Designing a nanobody against the protease Prp

The target is Prp, a ribosomal processing cysteine protease from Eubacteriales. The site combines helical, strand and loop residues.

Target sequence: MTRAVLFEDAAGRITGVSVKGHSGYAEEGSDIVCAGISTLLITIDQALCSLVGLSPIEHGGEDGFAEVLLPPGITDKQMAQAQLLFGALRIGFSAIAEQYPAYFRLTTRKVH

Starting nanobody: EVQLVESGGGLVQAGGSLRLSCVASGITLSSRGLAWYRQPPGNERDWVATIKNDITNYADSVKGRFTVSRDNAKNTLYLQMNSLEPEDTATYYCWDSRSEIWGQGTLVTVSS

Computed backbone of the complex, before any changes:
């Protein structure tokens, strides 16, 4: 099972995402659940860079772990744009979790 | 061990130019998300510019005046600052998104 966690600050803003584990839906290379999760995560990470102008903090990328966090000192405009992108990620991850509940779970965790 | 060392700061008159350098050791800069930040006296660090995968982005206050670039052969990040204004007075820091390491900073003072 793959588990995604959206990190939420005290103001309710999403400050990052982590994804851990393997879906177990199919063999590596044929796992459409894993492919969908990875595509959404990579897209949001790249969009934070190319569309918002951020250099996200990136951890993992192998061994069934990846994490993308907002960097320090971003502008109010950049924060608003990041919230739109994380909103789109939440929509996509929620759709996968509804379709494949045995293989993918999405939760939200408050952080400081 | 990862180190980032800024240099090139100094005193300059308004309208002048400076080129800041950030030399990296312990990492290779070529594929990383890198940024310049600045901390004006008595204020928090503010984002200035980002470079990742040769995509550059700038804060509105410096757009058109500052240029971020990278020289992979020298493992060095640059910030070319033109048309400097007194409000550009700050300590300038380079930052690596993957290691989350800061340089020690270089002071830029712009006199009117």
């Amino acid at each position: 099972m793959t588990r995604a966690v959206l990190f939420e600050d005290a103001a309710g803003r999403i400050t990052g995402v982590s994804v851990k584990g393997h879906s177990g839906y199919a063999e590596e290379g044929s796992d459409i659940v894993c492919a969908g999760i990875s595509t959404l995560l990579i897209t949001i990470d790249q969009a934070l860079c190319s569309l918002v102008g951020l250099s996200p903090i990136e951890h993992g990328g192998e061994d069934g772990f990846a994490e993308v966090l907002l960097p320090p000192g971003i502008t109010d405009k950049q924060m608003a744009q990041a919230q739109l992108l994380f909103g789109a990620l939440r929509i996509g991850f929620s759709a996968i979790a509804e379709q494949y509940p045995a293989y993918f779970r999405l939760t939200t965790r408050k952080v400081h | 061990e990862v180190q980032l060392v800024e240099s090139g700061g100094g005193l300059v008159q308004a309208g002048g130019s400076l080129r800041l350098s950030c030399v990296a050791s312990g990492i290779t800069l070529s594929s990383r998300g890198l940024a310049w930040y600045r901390q004006p006296p008595g204020n928090e660090r503010d984002w200035v510019a980002t470079i990742k995968n040769d995509i550059t982005n700038y804060a509105d206050s410096v757009k058109g005046r500052f240029t971020v670039s990278r020289d992979n052969a020298k493992n060095t990040l640059y910030l070319q600052m033109n048309s400097l204004e007194p409000e550009d007075t700050a300590t300038y820091y380079c930052w690596d998104s993957r290691s989350e390491i800061w340089g020690q900073g270089t002071l830029v003072t712009v006199s009117s």

Numbering runs sequentially along each chain, with no antibody scheme. All structures and outcomes here are computed, and none is measured in a lab.

The starting nanobody is the first baseline. Its CDR1 backbone hydrogen-bonds to target Ser55, while CDR2 meets the helix around target Cys49. CDR3 lies along target residues 55 to 59, and framework aromatics rest on target Pro72, Gly73 and Gln78.

With L34Y+R98K+E100R in place, the binder is predicted to bind far worse. No reliable complex emerges, so new contacts cannot be read. Binder Glu100 had packed on target Ile57 and hydrogen-bonded to His59, an arrangement that reversing its charge may upset.

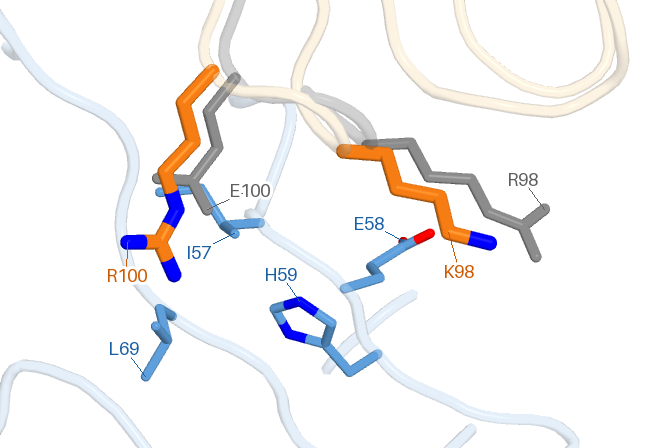
E100R and R98K near target Ile57, Glu58 and His59, with old side chains gray, new ones orange and target residues blue. Here and below, any dashes link polar atoms that lie close in one sampled model; a bond that most other predictions lack is treated as absent in the text.

K52H+W95Y is predicted to reduce affinity, and the binder's placement becomes uncertain. Binder Lys52 had formed salt bridges with target Asp45 and Glu58, which a shorter, mostly neutral histidine would struggle to keep. Tyrosine also offers less surface than binder Trp95 for covering target Ile57, Pro71 and Pro72.

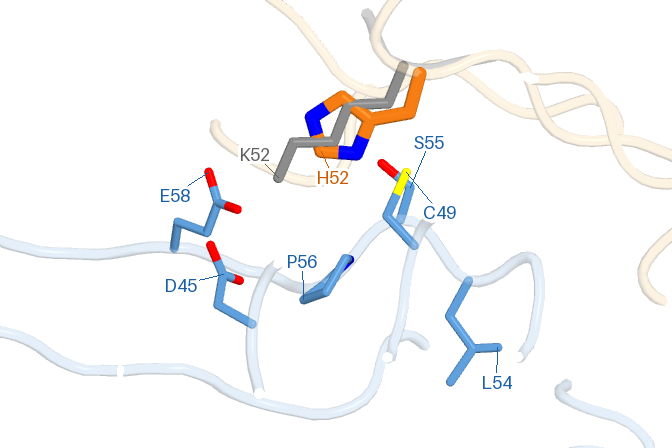
K52H near target Asp45, Cys49 and Glu58.

Carrying L34A+T50I+R98W, the binder falls far below the baseline in predicted binding and has no dependable pose. Binder Thr50 had hydrogen-bonded to the backbone of target Gly53. Isoleucine lacks the necessary hydroxyl, though either accompanying mutation could also be responsible.

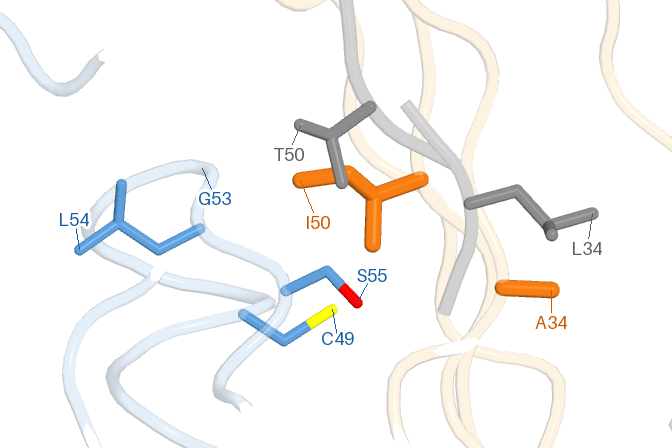
T50I and L34A near target Gly53 and Ser55.

With K52R+I55H+S97N, the binder is expected to bind better, and this design becomes the baseline. Binder Arg52 keeps both salt bridges, while His55 only grazes the helix where isoleucine packed. Binder Asn97 gives up serine's hydrogen bond to target Ser55 but bonds to Glu58 through both backbone and side chain. Binder Arg98 also gains a salt bridge to that glutamate. Fuller engagement of Glu58 probably helps, although no mutation is tested alone.

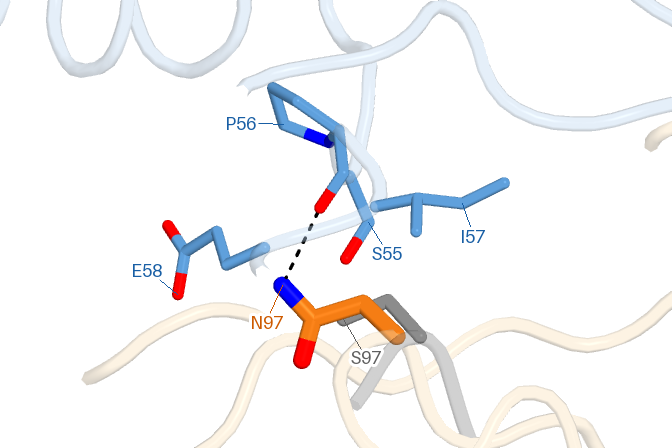
S97N beside target Ser55, Pro56, Ile57 and Glu58.

G33T+H55Y+N97S sharply lowers predicted affinity, leaving no trustworthy pose. It removes the binder asparagine that bonded to target Glu58. It also adds a branched side chain at binder Gly33, whose backbone bonds to target Ser55 and may have little room around it.

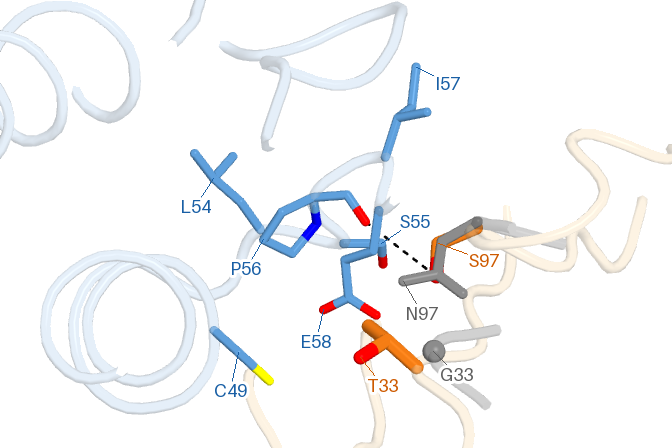
N97S and G33T near target Ser55, Pro56 and Glu58.

Carrying L34R+W95Y, the binder is greatly impaired in modelled binding and cannot be placed with confidence. Binder Leu34 had little contact, whereas Trp95 spanned target Ser55, Ile57, Pro71 and Pro72. Both designs with Tyr95 lose ground, suggesting that this patch prefers the larger ring.

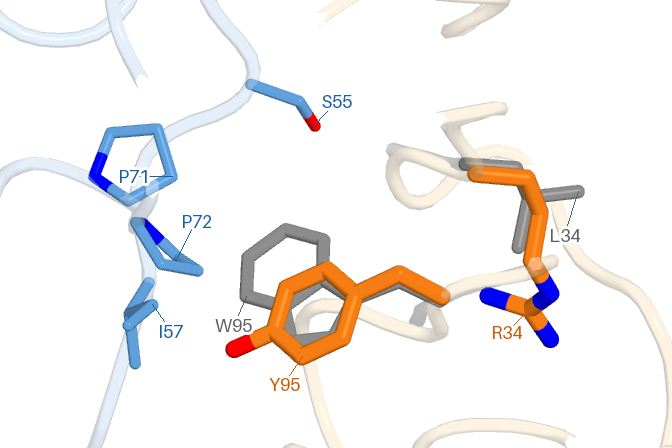
W95Y and L34R near target Ser55, Ile57, Pro71 and Pro72.

With L34N+T50Y+R52L, predicted binding is far weaker and the pose is unresolved. Leucine cannot replace binder Arg52's salt bridges to target Asp45 and Glu58. A tyrosine may also be too bulky where binder Thr50 met target Gly53.

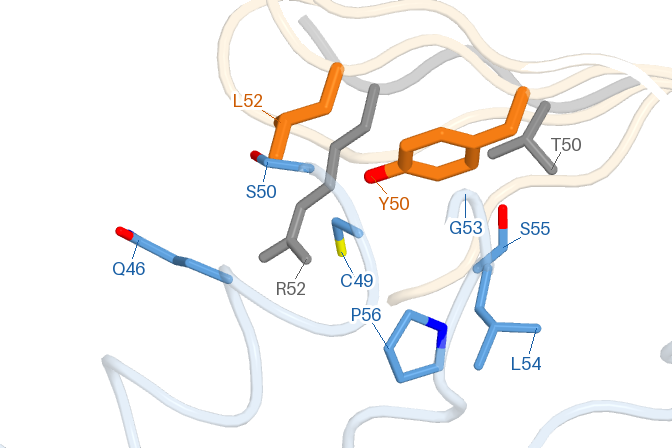
T50Y and R52L near target Cys49, Gly53 and Ser55.

L34I+R98N brings a large drop in computed affinity, again without a reliable complex. Binder Leu34 only brushed target Ser55, so removing the charge that paired binder Arg98 with target Glu58 is the more obvious suspect.

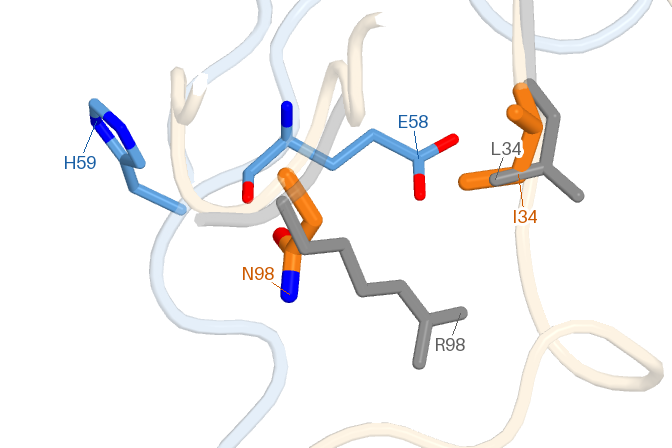
R98N and L34I, laid onto the earlier design's pose, with target Glu58 and His59.

Carrying N57A+S99T, the binder improves in predicted binding, and both mutations enter the baseline. Binder Ala57 loses asparagine's hydrogen bond to the target Cys49 backbone but still packs on Gly53, now joined by binder Thr50. Binder position 99 makes no lasting contact before or after. A closer fit at Gly53 may outweigh the lost bond.

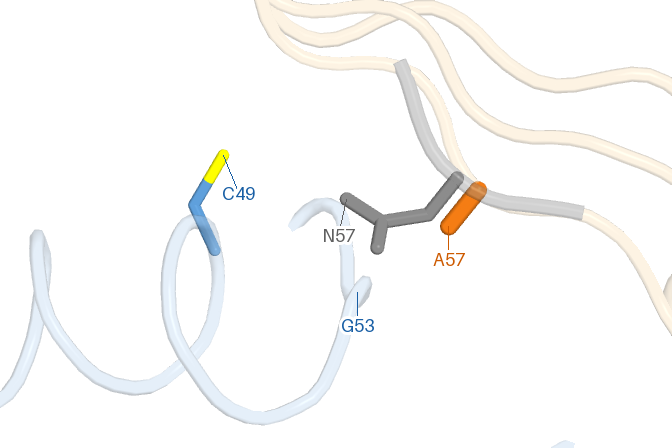
N57A beside target Cys49 and Gly53.

With S31G+L34N+I51F, the binder is predicted to bind better, and all three are carried forward. Binder positions 31 and 51 stay clear of the target, and Asn34 loses leucine's backbone bond to target Ser55. The gain may be indirect: binder Arg52 adds a bond to the target Asp45 backbone, and binder His55 packs on Cys49. Asn34 is thus tolerated here, pointing to T50Y or R52L in its earlier loss.

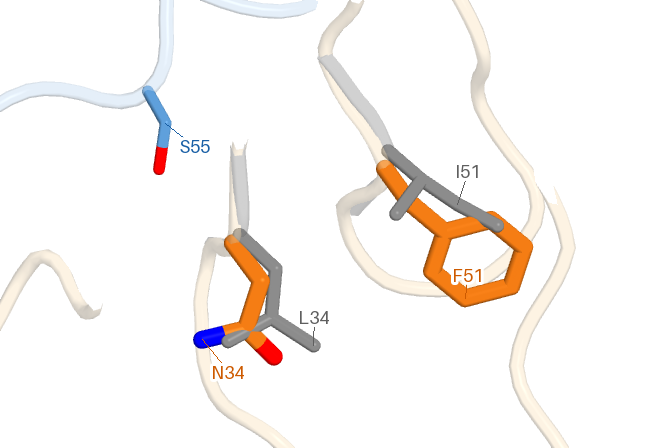
L34N and I51F with target Ser55.

R52F+N97E+R98Y is predicted to be strongly affinity-reducing, and no credible pose remains. All three original side chains had bonded to target Glu58. The design removes two positive charges and introduces a negative one, probably repelling this acidic patch.

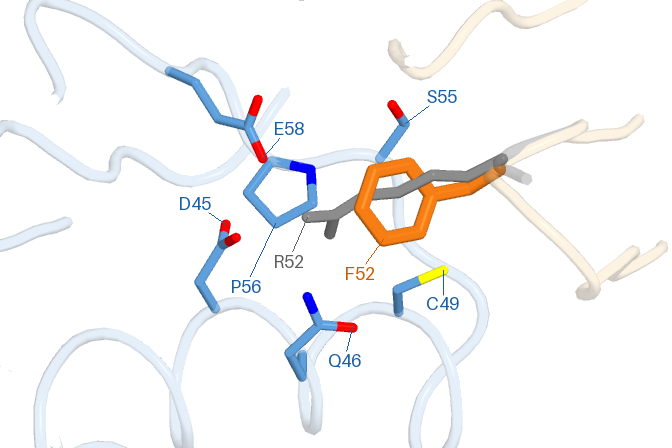
R52F, laid onto the earlier design's pose, near target Asp45, Cys49 and Glu58.

Carrying H55N+N97S, the binder is far behind the baseline in expected binding. Binder His55 had packed on target Cys49 and Ser50 and bonded to the Cys49 backbone, but asparagine hardly reaches them. Binder Ser97 still packs on target Ser55 but loses the bonds to Pro56 and Glu58, and binder Arg98's salt bridge disappears too. Asn97 may therefore help position its neighbour.

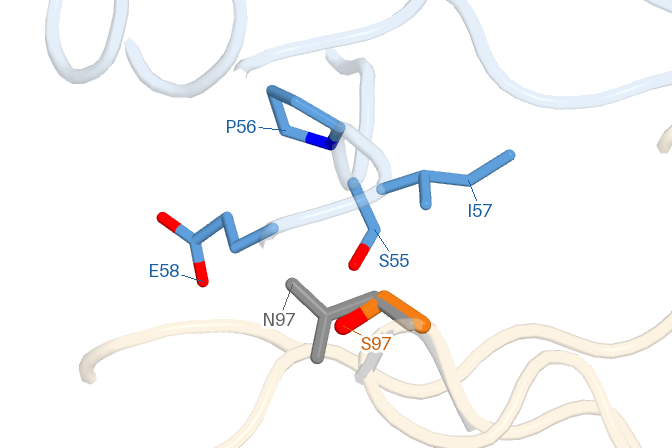
N97S beside target Ser55, Pro56 and Glu58.

With R52K+H55L+E100R, modelled binding is much worse. Binder Lys52 retains both salt bridges but lacks arginine's bond to the target Asp45 backbone. Binder Leu55 packs only on target Ser50, and binder Arg100 loses the bond to target His59. Binder Thr50 also stops packing on target Gly53. Charge pairing at position 52 appears insufficient to offset these losses.

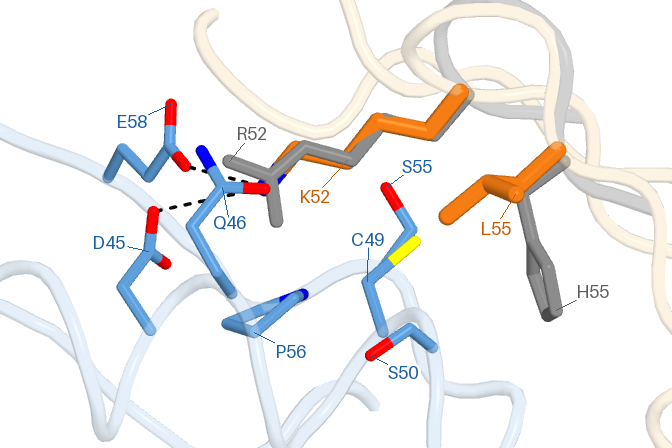
R52K and H55L near target Asp45, Cys49, Ser50 and Glu58.

G33Q+T50V greatly reduces predicted affinity and leaves the pose in doubt. Valine matches binder Thr50 in shape but cannot hydrogen-bond to target Gly53. Glutamine in place of binder Gly33 may also crowd target Ser55.

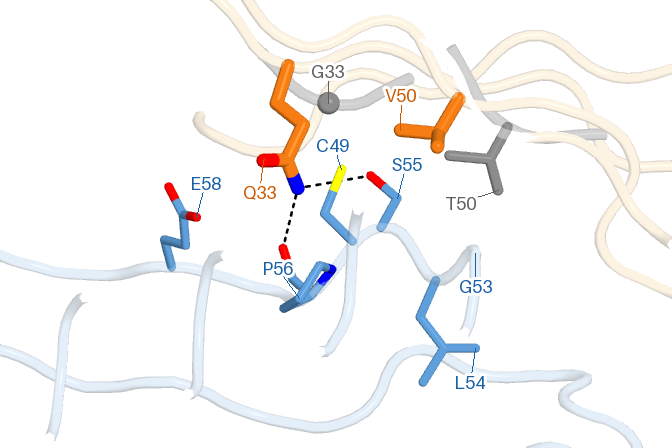
T50V and G33Q near target Gly53 and Ser55.

Carrying H55T+A57N+N97S, the binder is severely impaired in computed binding. Binder Thr55 loses contact with the target helix, and the restored Asn57 packs on target Gly53 without regaining its old hydrogen bond. Binder Ser97 merely skims the target, and the salt bridge from binder Arg98 again vanishes.

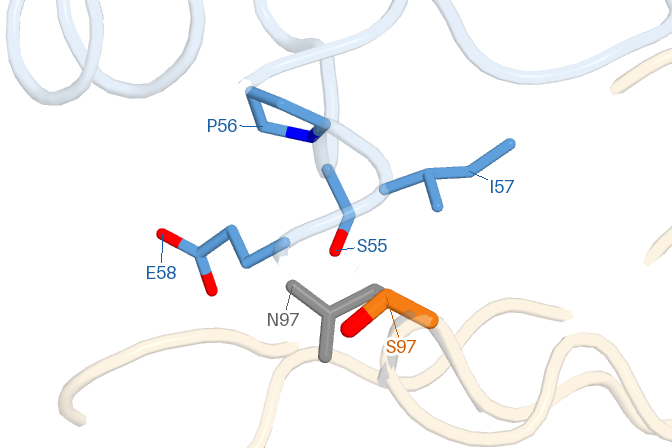
N97S near target Ser55, Pro56, Ile57 and Glu58.

With T50I+R52K+N97F, the binder is predicted to bind far worse, and its pose shifts. Binder Ile50 and Phe97 pack around target Leu54 and Ser55 without their predecessors' hydrogen bonds, and binder Lys52 pairs with target Glu58 but not Asp45. New framework contacts form, but binder Gly33 releases target Ser55 and binder Tyr37 leaves Pro72. Extra nonpolar packing seems a poor substitute for well-directed polar bonds.

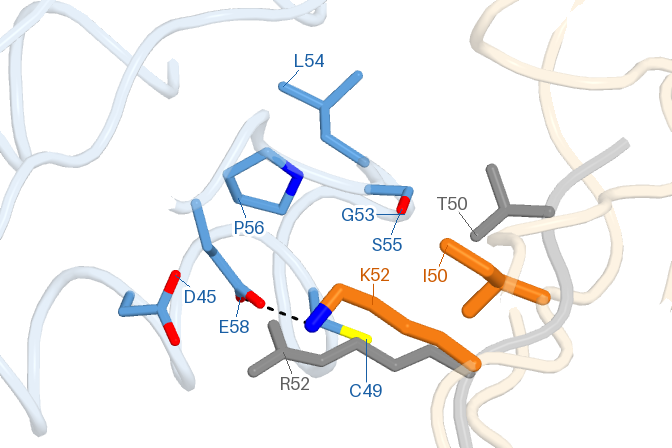
R52K and T50I near target Asp45, Gly53, Ser55 and Glu58.

The best design overall carries S31G+L34N+I51F+K52R+I55H+N57A+S97N+S99T. Its interface is confidently modelled, and it is predicted to bind far better than the start.

Final sequence: EVQLVESGGGLVQAGGSLRLSCVASGITLSGRGNAWYRQPPGNERDWVATFRNDHTAYADSVKGRFTVSRDNAKNTLYLQMNSLEPEDTATYYCWDNRTEIWGQGTLVTVSS

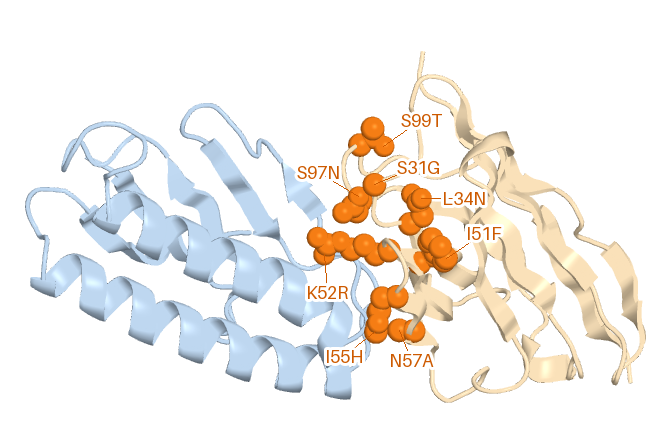
The final complex, target pale blue and binder pale orange, with side chains that differ from the start as orange spheres.

The predictions favor a binder that surrounds the target's acidic patch: Arg52 bridging target Asp45 and Glu58, with Asn97 and Arg98 also engaging Glu58. They favor small residues at the close approaches, with binder Gly33 at target Ser55, and Ala57 and the hydroxyl-bearing Thr50 at target Gly53. Binder His55 suits target Cys49 and Ser50, and binder Glu100 suits target His59. The target's Pro71 and Pro72 loop takes aromatic cover from binder Trp95, Tyr37 and Trp102.

Since mutations always come in groups, each preference is an inference. The predictions argue against removing positive charge at binder positions 52 and 98, replacing Asn97 or Thr50, enlarging Gly33, shrinking Trp95 or reversing the charge of Glu100.